User: A tryptophan sits in the middle of a helical patch on my target, an addiction module component from Alphaproteobacteria. How does my 90-residue minibinder meet it?

Target: MTREEILAVLGPVDETLLTEIAATGASAPELAQAWAWVNADEALVNDGRPLPSGRVAELVDLLSEPQQDEEM

Starting binder: SSPYMREVLKETLEMIKIKMEYLAETLKALKSNNPIVKQAIIILEVLISLIKEMLENPEEITEEQVMEYADALEPFEVLVDKIVEKHRNN

Predicted complex (target, then binder):
Amino acid sequence: MTREEILAVLGPVDETLLTEIAATGASAPELAQAWAWVNADEALVNDGRPLPSGRVAELVDLLSEPQQDEEM
Amino acid sequence: SSPYMREVLKETLEMIKIKMEYLAETLKALKSNNPIVKQAIIILEVLISLIKEMLENPEEITEEQVMEYADALEPFEVLVDKIVEKHRNN
């Protein structure tokens, strides 16, 4: 994805995060999938469901930083 | 490539788009100020637009692309269900 495409999906994000996401080579649906898992995490983590693997899992990790505590 | 396979991929992608449209409209009906809800709508509309472009060039649609959109749909279905549930409780 280009930087503009990432911004279209996520809105404004930190420059470091934007660069890291671009480096994964992810597609728009992969980024969207990761975003949805991270933001469903409040509801889904309580179910103990494993995270996706591969590039989506990498994106989930990136989108979770520095939010290990979430937006309490 | 097989005309049958192209038709299956096209029909599957159309179904995914319709489901994403339903999710986006569901979230819009909440009229929520929650930034997660607003961002979910934006992302769904981006995906819907990309699917529309793919459907204009069905010869270029691959099984891998369709699976990527199907895989993205699943967590959005779960997310929207939870958003709606929380909205009703508040």

Reply: The structures and binding effects here all come from computation, with nothing measured. That tryptophan, target W35, is surrounded by I36, Q39, A40 and I43 from the binder's second helix and F76 and L79 from its third. Nearby, binder L47, E68, Y69 and A72 gather around target P29, while binder V78 reaches target L44 at the other end of the patch.

User: Briefly, how do E68K and D71T together change binding?

Reply: They leave predicted binding as is. Binder E68 hydrogen-bonds to target S27 but lies near the like-charged E30. Lysine forms a salt bridge with E30, loses the hydrogen bond and approaches the target's positive R55, so the effects may cancel. Binder position 71 only grazes target Q33 either way. The start remains the working design.

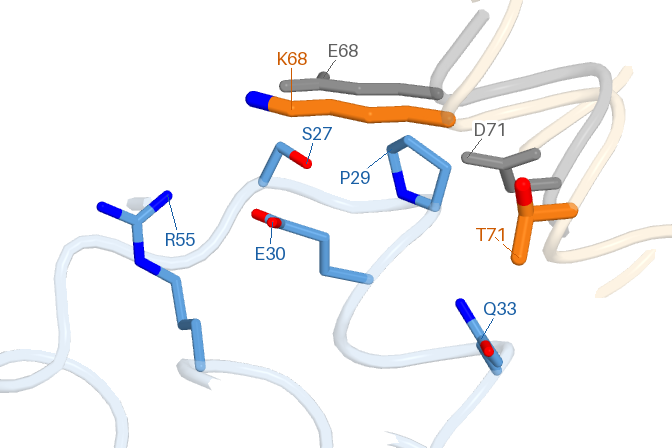
E68K and D71T, with old side chains gray, new ones orange, and target S27, P29, E30, Q33 and R55 blue. Throughout, dashed lines are the polar contacts of just the one model drawn; the text counts only contacts that most of the models share.

User: Do I36Y and E68W hurt binding?

Reply: No, predicted binding is essentially unchanged. Tyrosine lies against target W35 and N39, as isoleucine does. Tryptophan removes the repulsion with target E30 but trades the S27 hydrogen bond for simple packing. Neither mutation is kept.

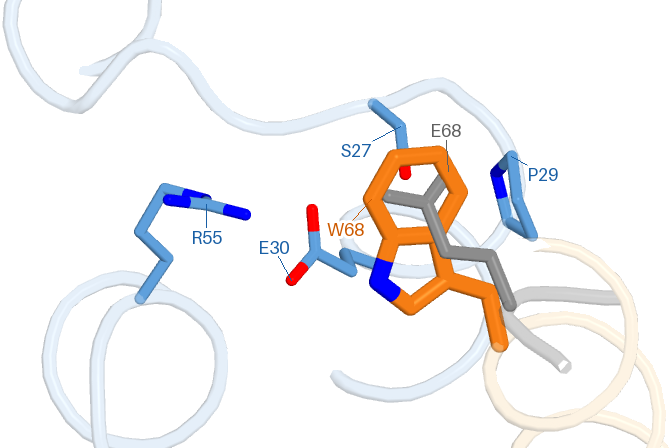
E68W beside target S27, P29, E30 and R55.

User: Is the design with Y69F and K86H predicted to bind more strongly?

Reply: No, it appears comparable and is set aside. Either ring at binder position 69 rests on target P29, suggesting the hydroxyl adds little. Position 86, farther along the third helix, has no lasting target contact with either side chain.

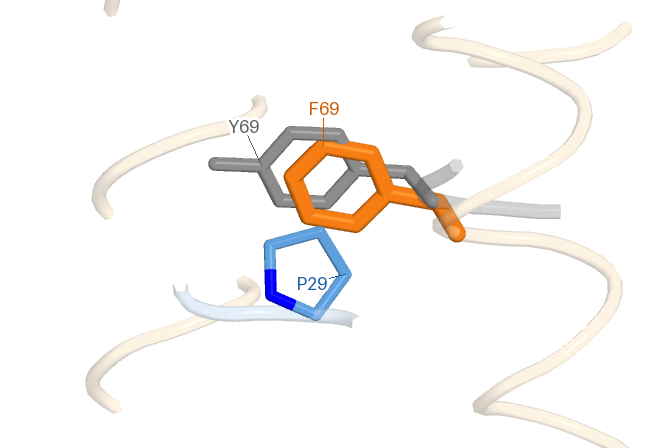
Y69F beside target P29.

User: What do I36T, L47I, D71M and A72Y do to affinity?

Reply: They lower predicted affinity sharply. Binder T36 loses target N39, and I47 keeps target A32 but loses A28 and P29. M71 stays marginal. Y72 puts a large ring where alanine meets target P29 and Q33, and binder E68 loses its S27 hydrogen bond. Crowding and lost packing around P29 are plausible causes, though no single mutation can be blamed.

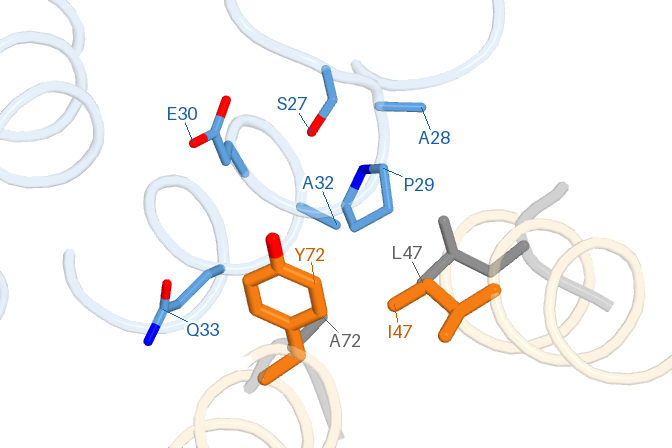
A72Y and L47I among target S27, A28, P29, A32 and Q33.

User: Is the combination of I36Q, Q39Y, D71T and V78L an improvement on the working design?

Reply: No, it is a predicted step backward. Binder Q36 gains a hydrogen bond to the backbone of target N39 but leaves W35. Binder Y39 keeps W35 while losing target L10 and the hydrogen bond to V9's backbone. T71 changes little, and L78 adds target W37 and R49. The second helix's losses may outweigh those gains.

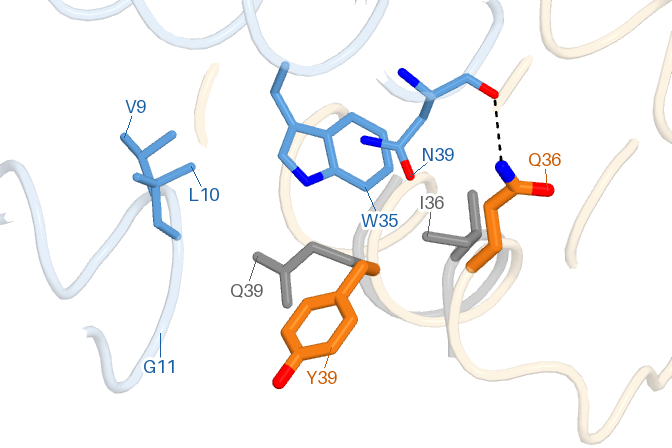
Q39Y and I36Q with target V9, L10, W35 and N39.

User: After I43Y, Y69L, L79F and K86R, how well does the binder bind?

Reply: Far less well, by prediction. Binder Y43 adds target L10 to isoleucine's contacts with V9, A32 and W35, but F79 leaves target W35 and A40 for N39. L69 still meets target P29, and R86 makes no stable contact. The two larger rings may fit poorly around W35, though their effects aren't separated.

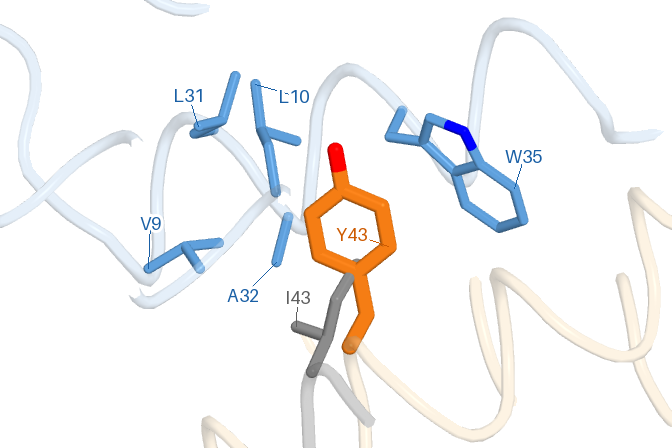
I43Y with target V9, L10, L31, A32 and W35.

User: How does Y69L alone change binding?

Reply: Predicted binding stays level, so the mutation isn't adopted. Leucine replaces the ring against target P29, which gains binder L50 as a neighbor and loses A72. This suggests the previous design's drop involves its other mutations.

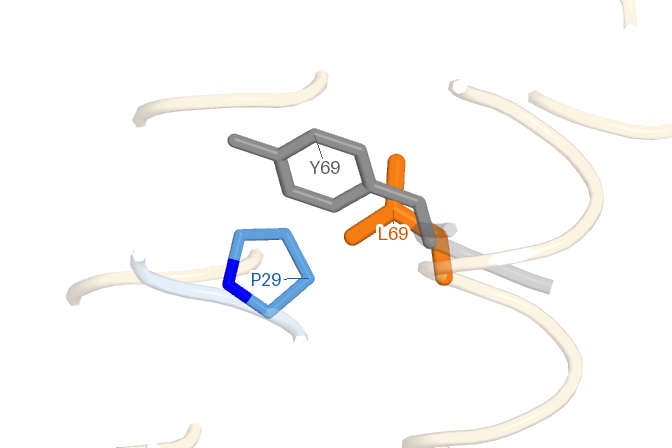
Y69L beside target P29.

User: Does V78W hurt binding?

Reply: No, computed binding is about the same, and valine stays. Valine rests on target L44, whereas tryptophan only brushes R49. This edge of the interface seems to tolerate bulk without making use of it.

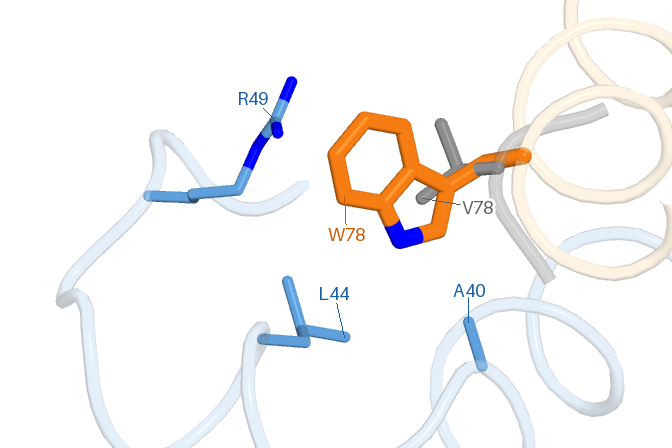
V78W near target A40, L44 and R49.

User: Is the D71S design predicted to bind more strongly?

Reply: No, it looks comparable and isn't kept. Aspartate and serine both scarcely reach target Q33, so there is probably little interaction to gain or lose.

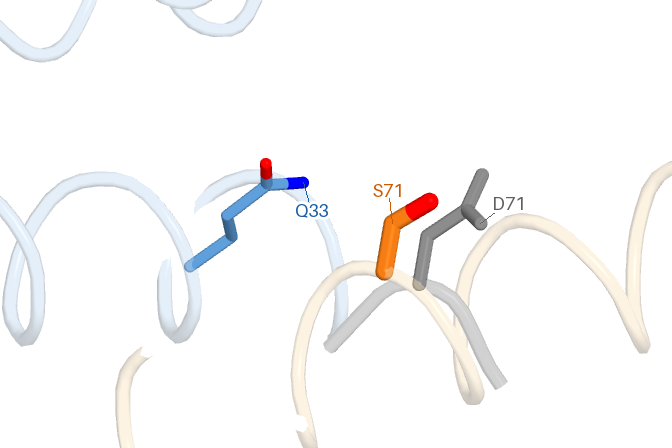
D71S near target Q33.

User: What do L50D and F76R do to affinity?

Reply: They greatly lower predicted affinity, and the binder can't be placed reliably, so the new contacts are unknown. In the working design, F76 covers target A32, W35 and A36, while L50 skims A28. Burying a charge against such nonpolar surface is costly, which makes F76R the likelier culprit, though it isn't tested alone.

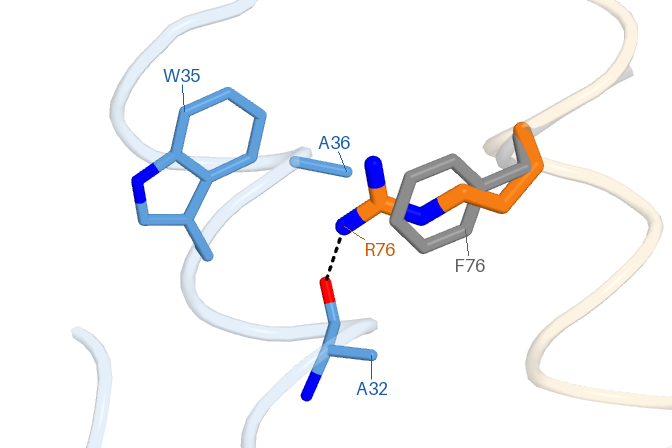
F76R with target A32, W35 and A36.

User: Do Q39R, L47F, F76L and V78A improve on the working design?

Reply: No, modelled binding falls. Binder R39 keeps target L10 and W35 but lacks the hydrogen bond to V9, while F47 retains leucine's contacts. L76 loses target A32 and hardly reaches W35 and A36, and A78 only grazes L44. Shrinking those two side chains probably leaves the interface underfilled.

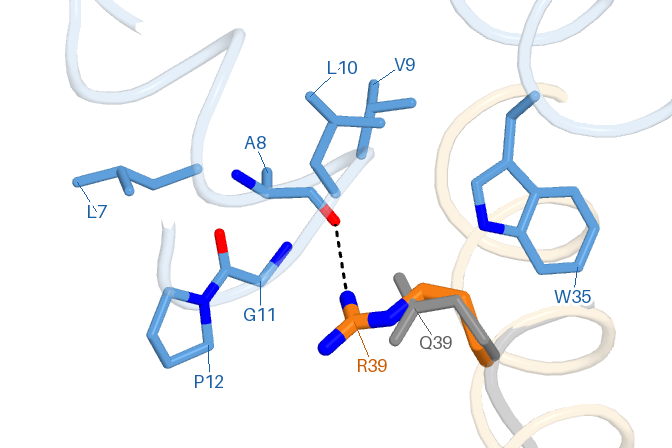
Q39R near target A8, V9, L10 and W35.

User: With I42L and I43Y, how well does it bind?

Reply: It is expected to bind less well. Binder position 42 just skims target A8 either way, while Y43 gains target L10 and loses A32. Both designs with this tyrosine so far fare worse, suggesting that the space between target V9, A32 and W35 suits isoleucine better.

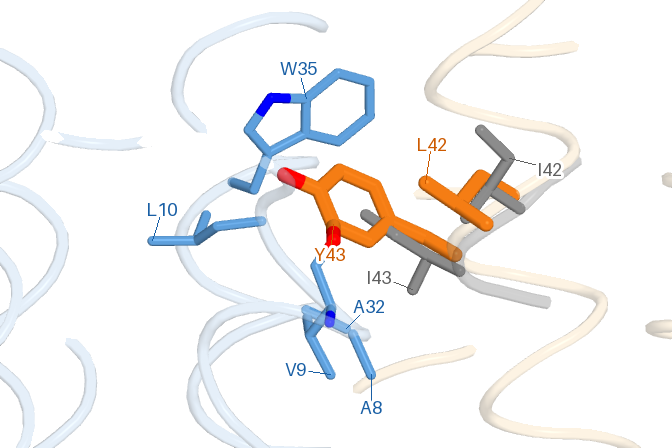
I43Y and I42L with target A8, V9, L10, A32 and W35.

User: Briefly, what does P75V change about binding?

Reply: It boosts predicted binding and joins the working design. Proline contacts target Q33, A36 and W37, whereas valine meets L44. Binder V78 also gains target D47, and L79 loses A40. Proline lacks the backbone NH that helices use for hydrogen bonding, so valine may let the third helix settle more favorably.

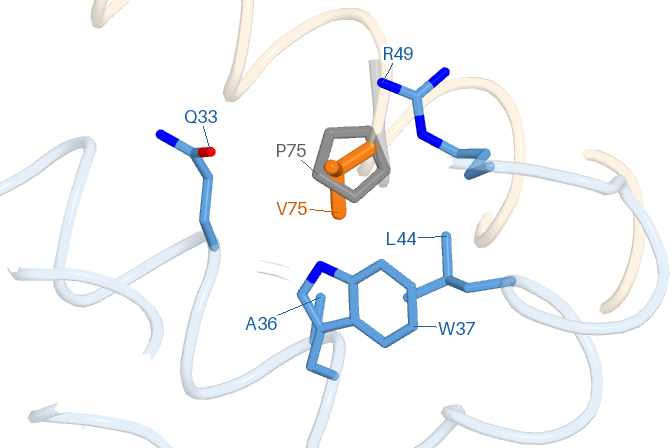
P75V among target Q33, A36, W37, L44 and R49.

User: Does adding I43Y, L47W, E68T and A72L hurt binding?

Reply: Yes, predicted binding suffers badly, and no dependable bound structure emerges. Binder I43, L47 and A72 ordinarily fit along the target helix from A28 to W35, so enlarging all three may hold the proteins apart. What becomes of position 68's hydrogen bond to target S27 is unknown. The working design keeps only P75V.

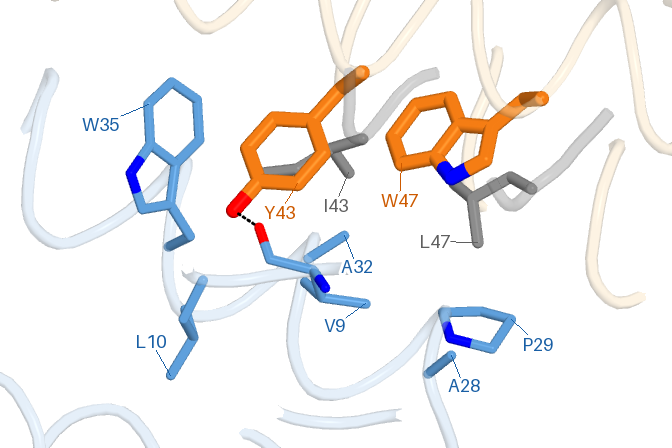
I43Y and L47W with target V9, A28, P29, A32 and W35.

User: Is the design with Q39R and E68D predicted to bind more strongly?

Reply: Yes, it appears to, and both mutations carry forward. Binder R39 hydrogen-bonds to the backbone of target A8 as well as V9, and lies against L10 and W35. Arginine's long reach and several donors suit backbone carbonyls at a helix end. D68 keeps glutamate's contacts, and binder E64 gains a salt bridge with target R55. Either mutation could be responsible.

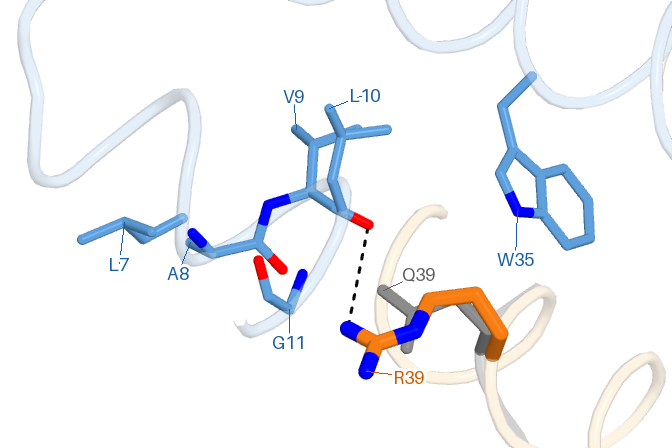
Q39R beside target L7, A8, V9, L10, G11 and W35.

User: What does L79M do to affinity?

Reply: Nothing meaningful; predicted affinity holds steady, and leucine stays. Methionine adds target A36 to the contacts with W35 and A40. Losses elsewhere may offset that, including binder R39's hydrogen bond to target A8 and binder E64's salt bridge.

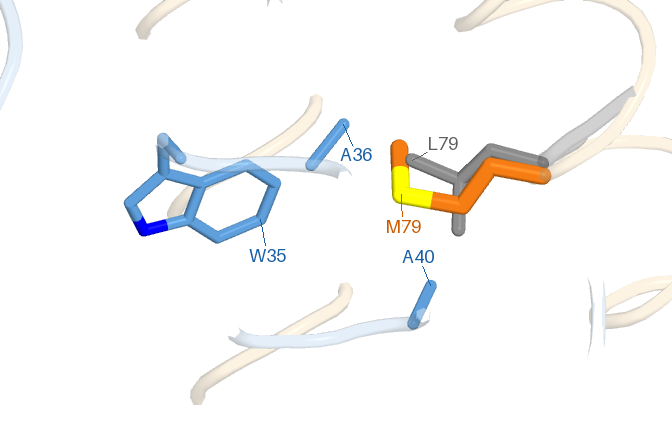
L79M with target W35, A36 and A40.

User: Is the design with T12I, E60D, Y69L and K82D an improvement?

Reply: Yes, it is a predicted improvement, and all four are kept. Binder positions 12, in the first helix, and 60, in a loop, make no consistent target contact. L69 still meets target P29, and D82, like lysine, meets A43. Binder L50 gains P29, and V75 and L79 gain target A36, while R39 loses its bond to target A8 and A72 loses Q33. Y69L alone is neutral in the starting design, and the contacts don't clearly explain this gain.

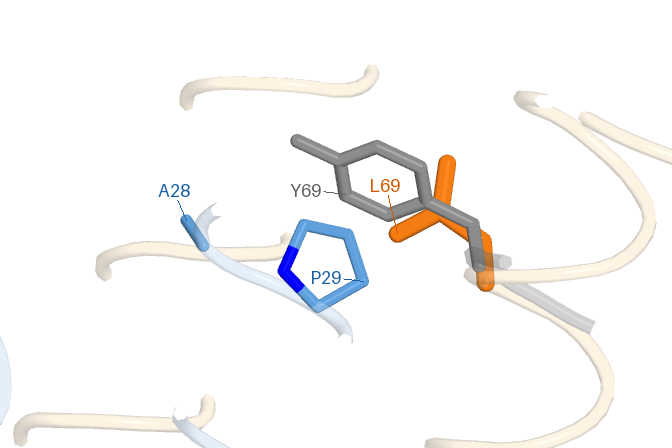
Y69L near target A28 and P29.

User: Which design is best overall?

Reply: The one carrying T12I, Q39R, E60D, E68D, Y69L, P75V and K82D. It is predicted to bind far better than the start, with a confidently modelled interface.

Final binder: SSPYMREVLKEILEMIKIKMEYLAETLKALKSNNPIVKRAIIILEVLISLIKEMLENPEDITEEQVMDLADALEVFEVLVDDIVEKHRNN

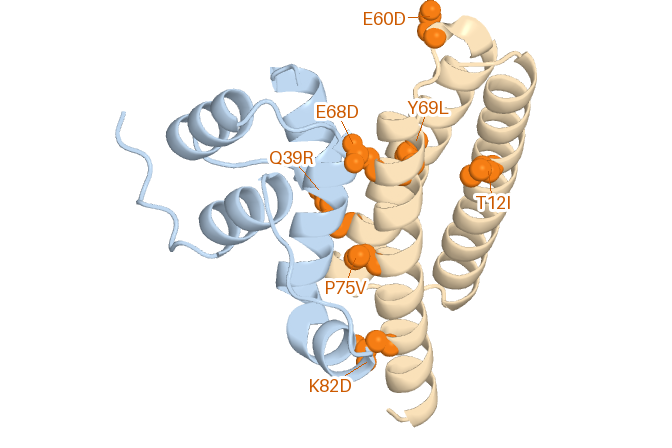
The final complex, with the target pale blue, the binder pale orange and side chains that differ from the start as orange spheres.

User: So what does this target want from a binder?

Reply: The predictions favor a close, mostly nonpolar fit around target W35 and the neighboring A32 and A36. Binder I36, A40, I43 and L79 supply small or aliphatic side chains, and F76 supplies an aromatic ring. Binder L47, L50, L69 and a small A72 enclose target P29, although position 69 also accepts a ring.

Valine in place of proline at binder position 75 is the only gain traced to one mutation. Arginine at 39, lying along target L10 and W35, is favored together with aspartate at 68, though its backbone hydrogen bonds are absent from the final model. At the rim, binder E74 pairs with target R49, and positions 71 and 78 each tolerate a lone substitution without benefit.

The predictions argue against charging or shrinking F76, putting tyrosine at 43, enlarging A72, or swapping I36 for a polar side chain such as threonine or glutamine. Each of those warnings is inferred from designs with several mutations.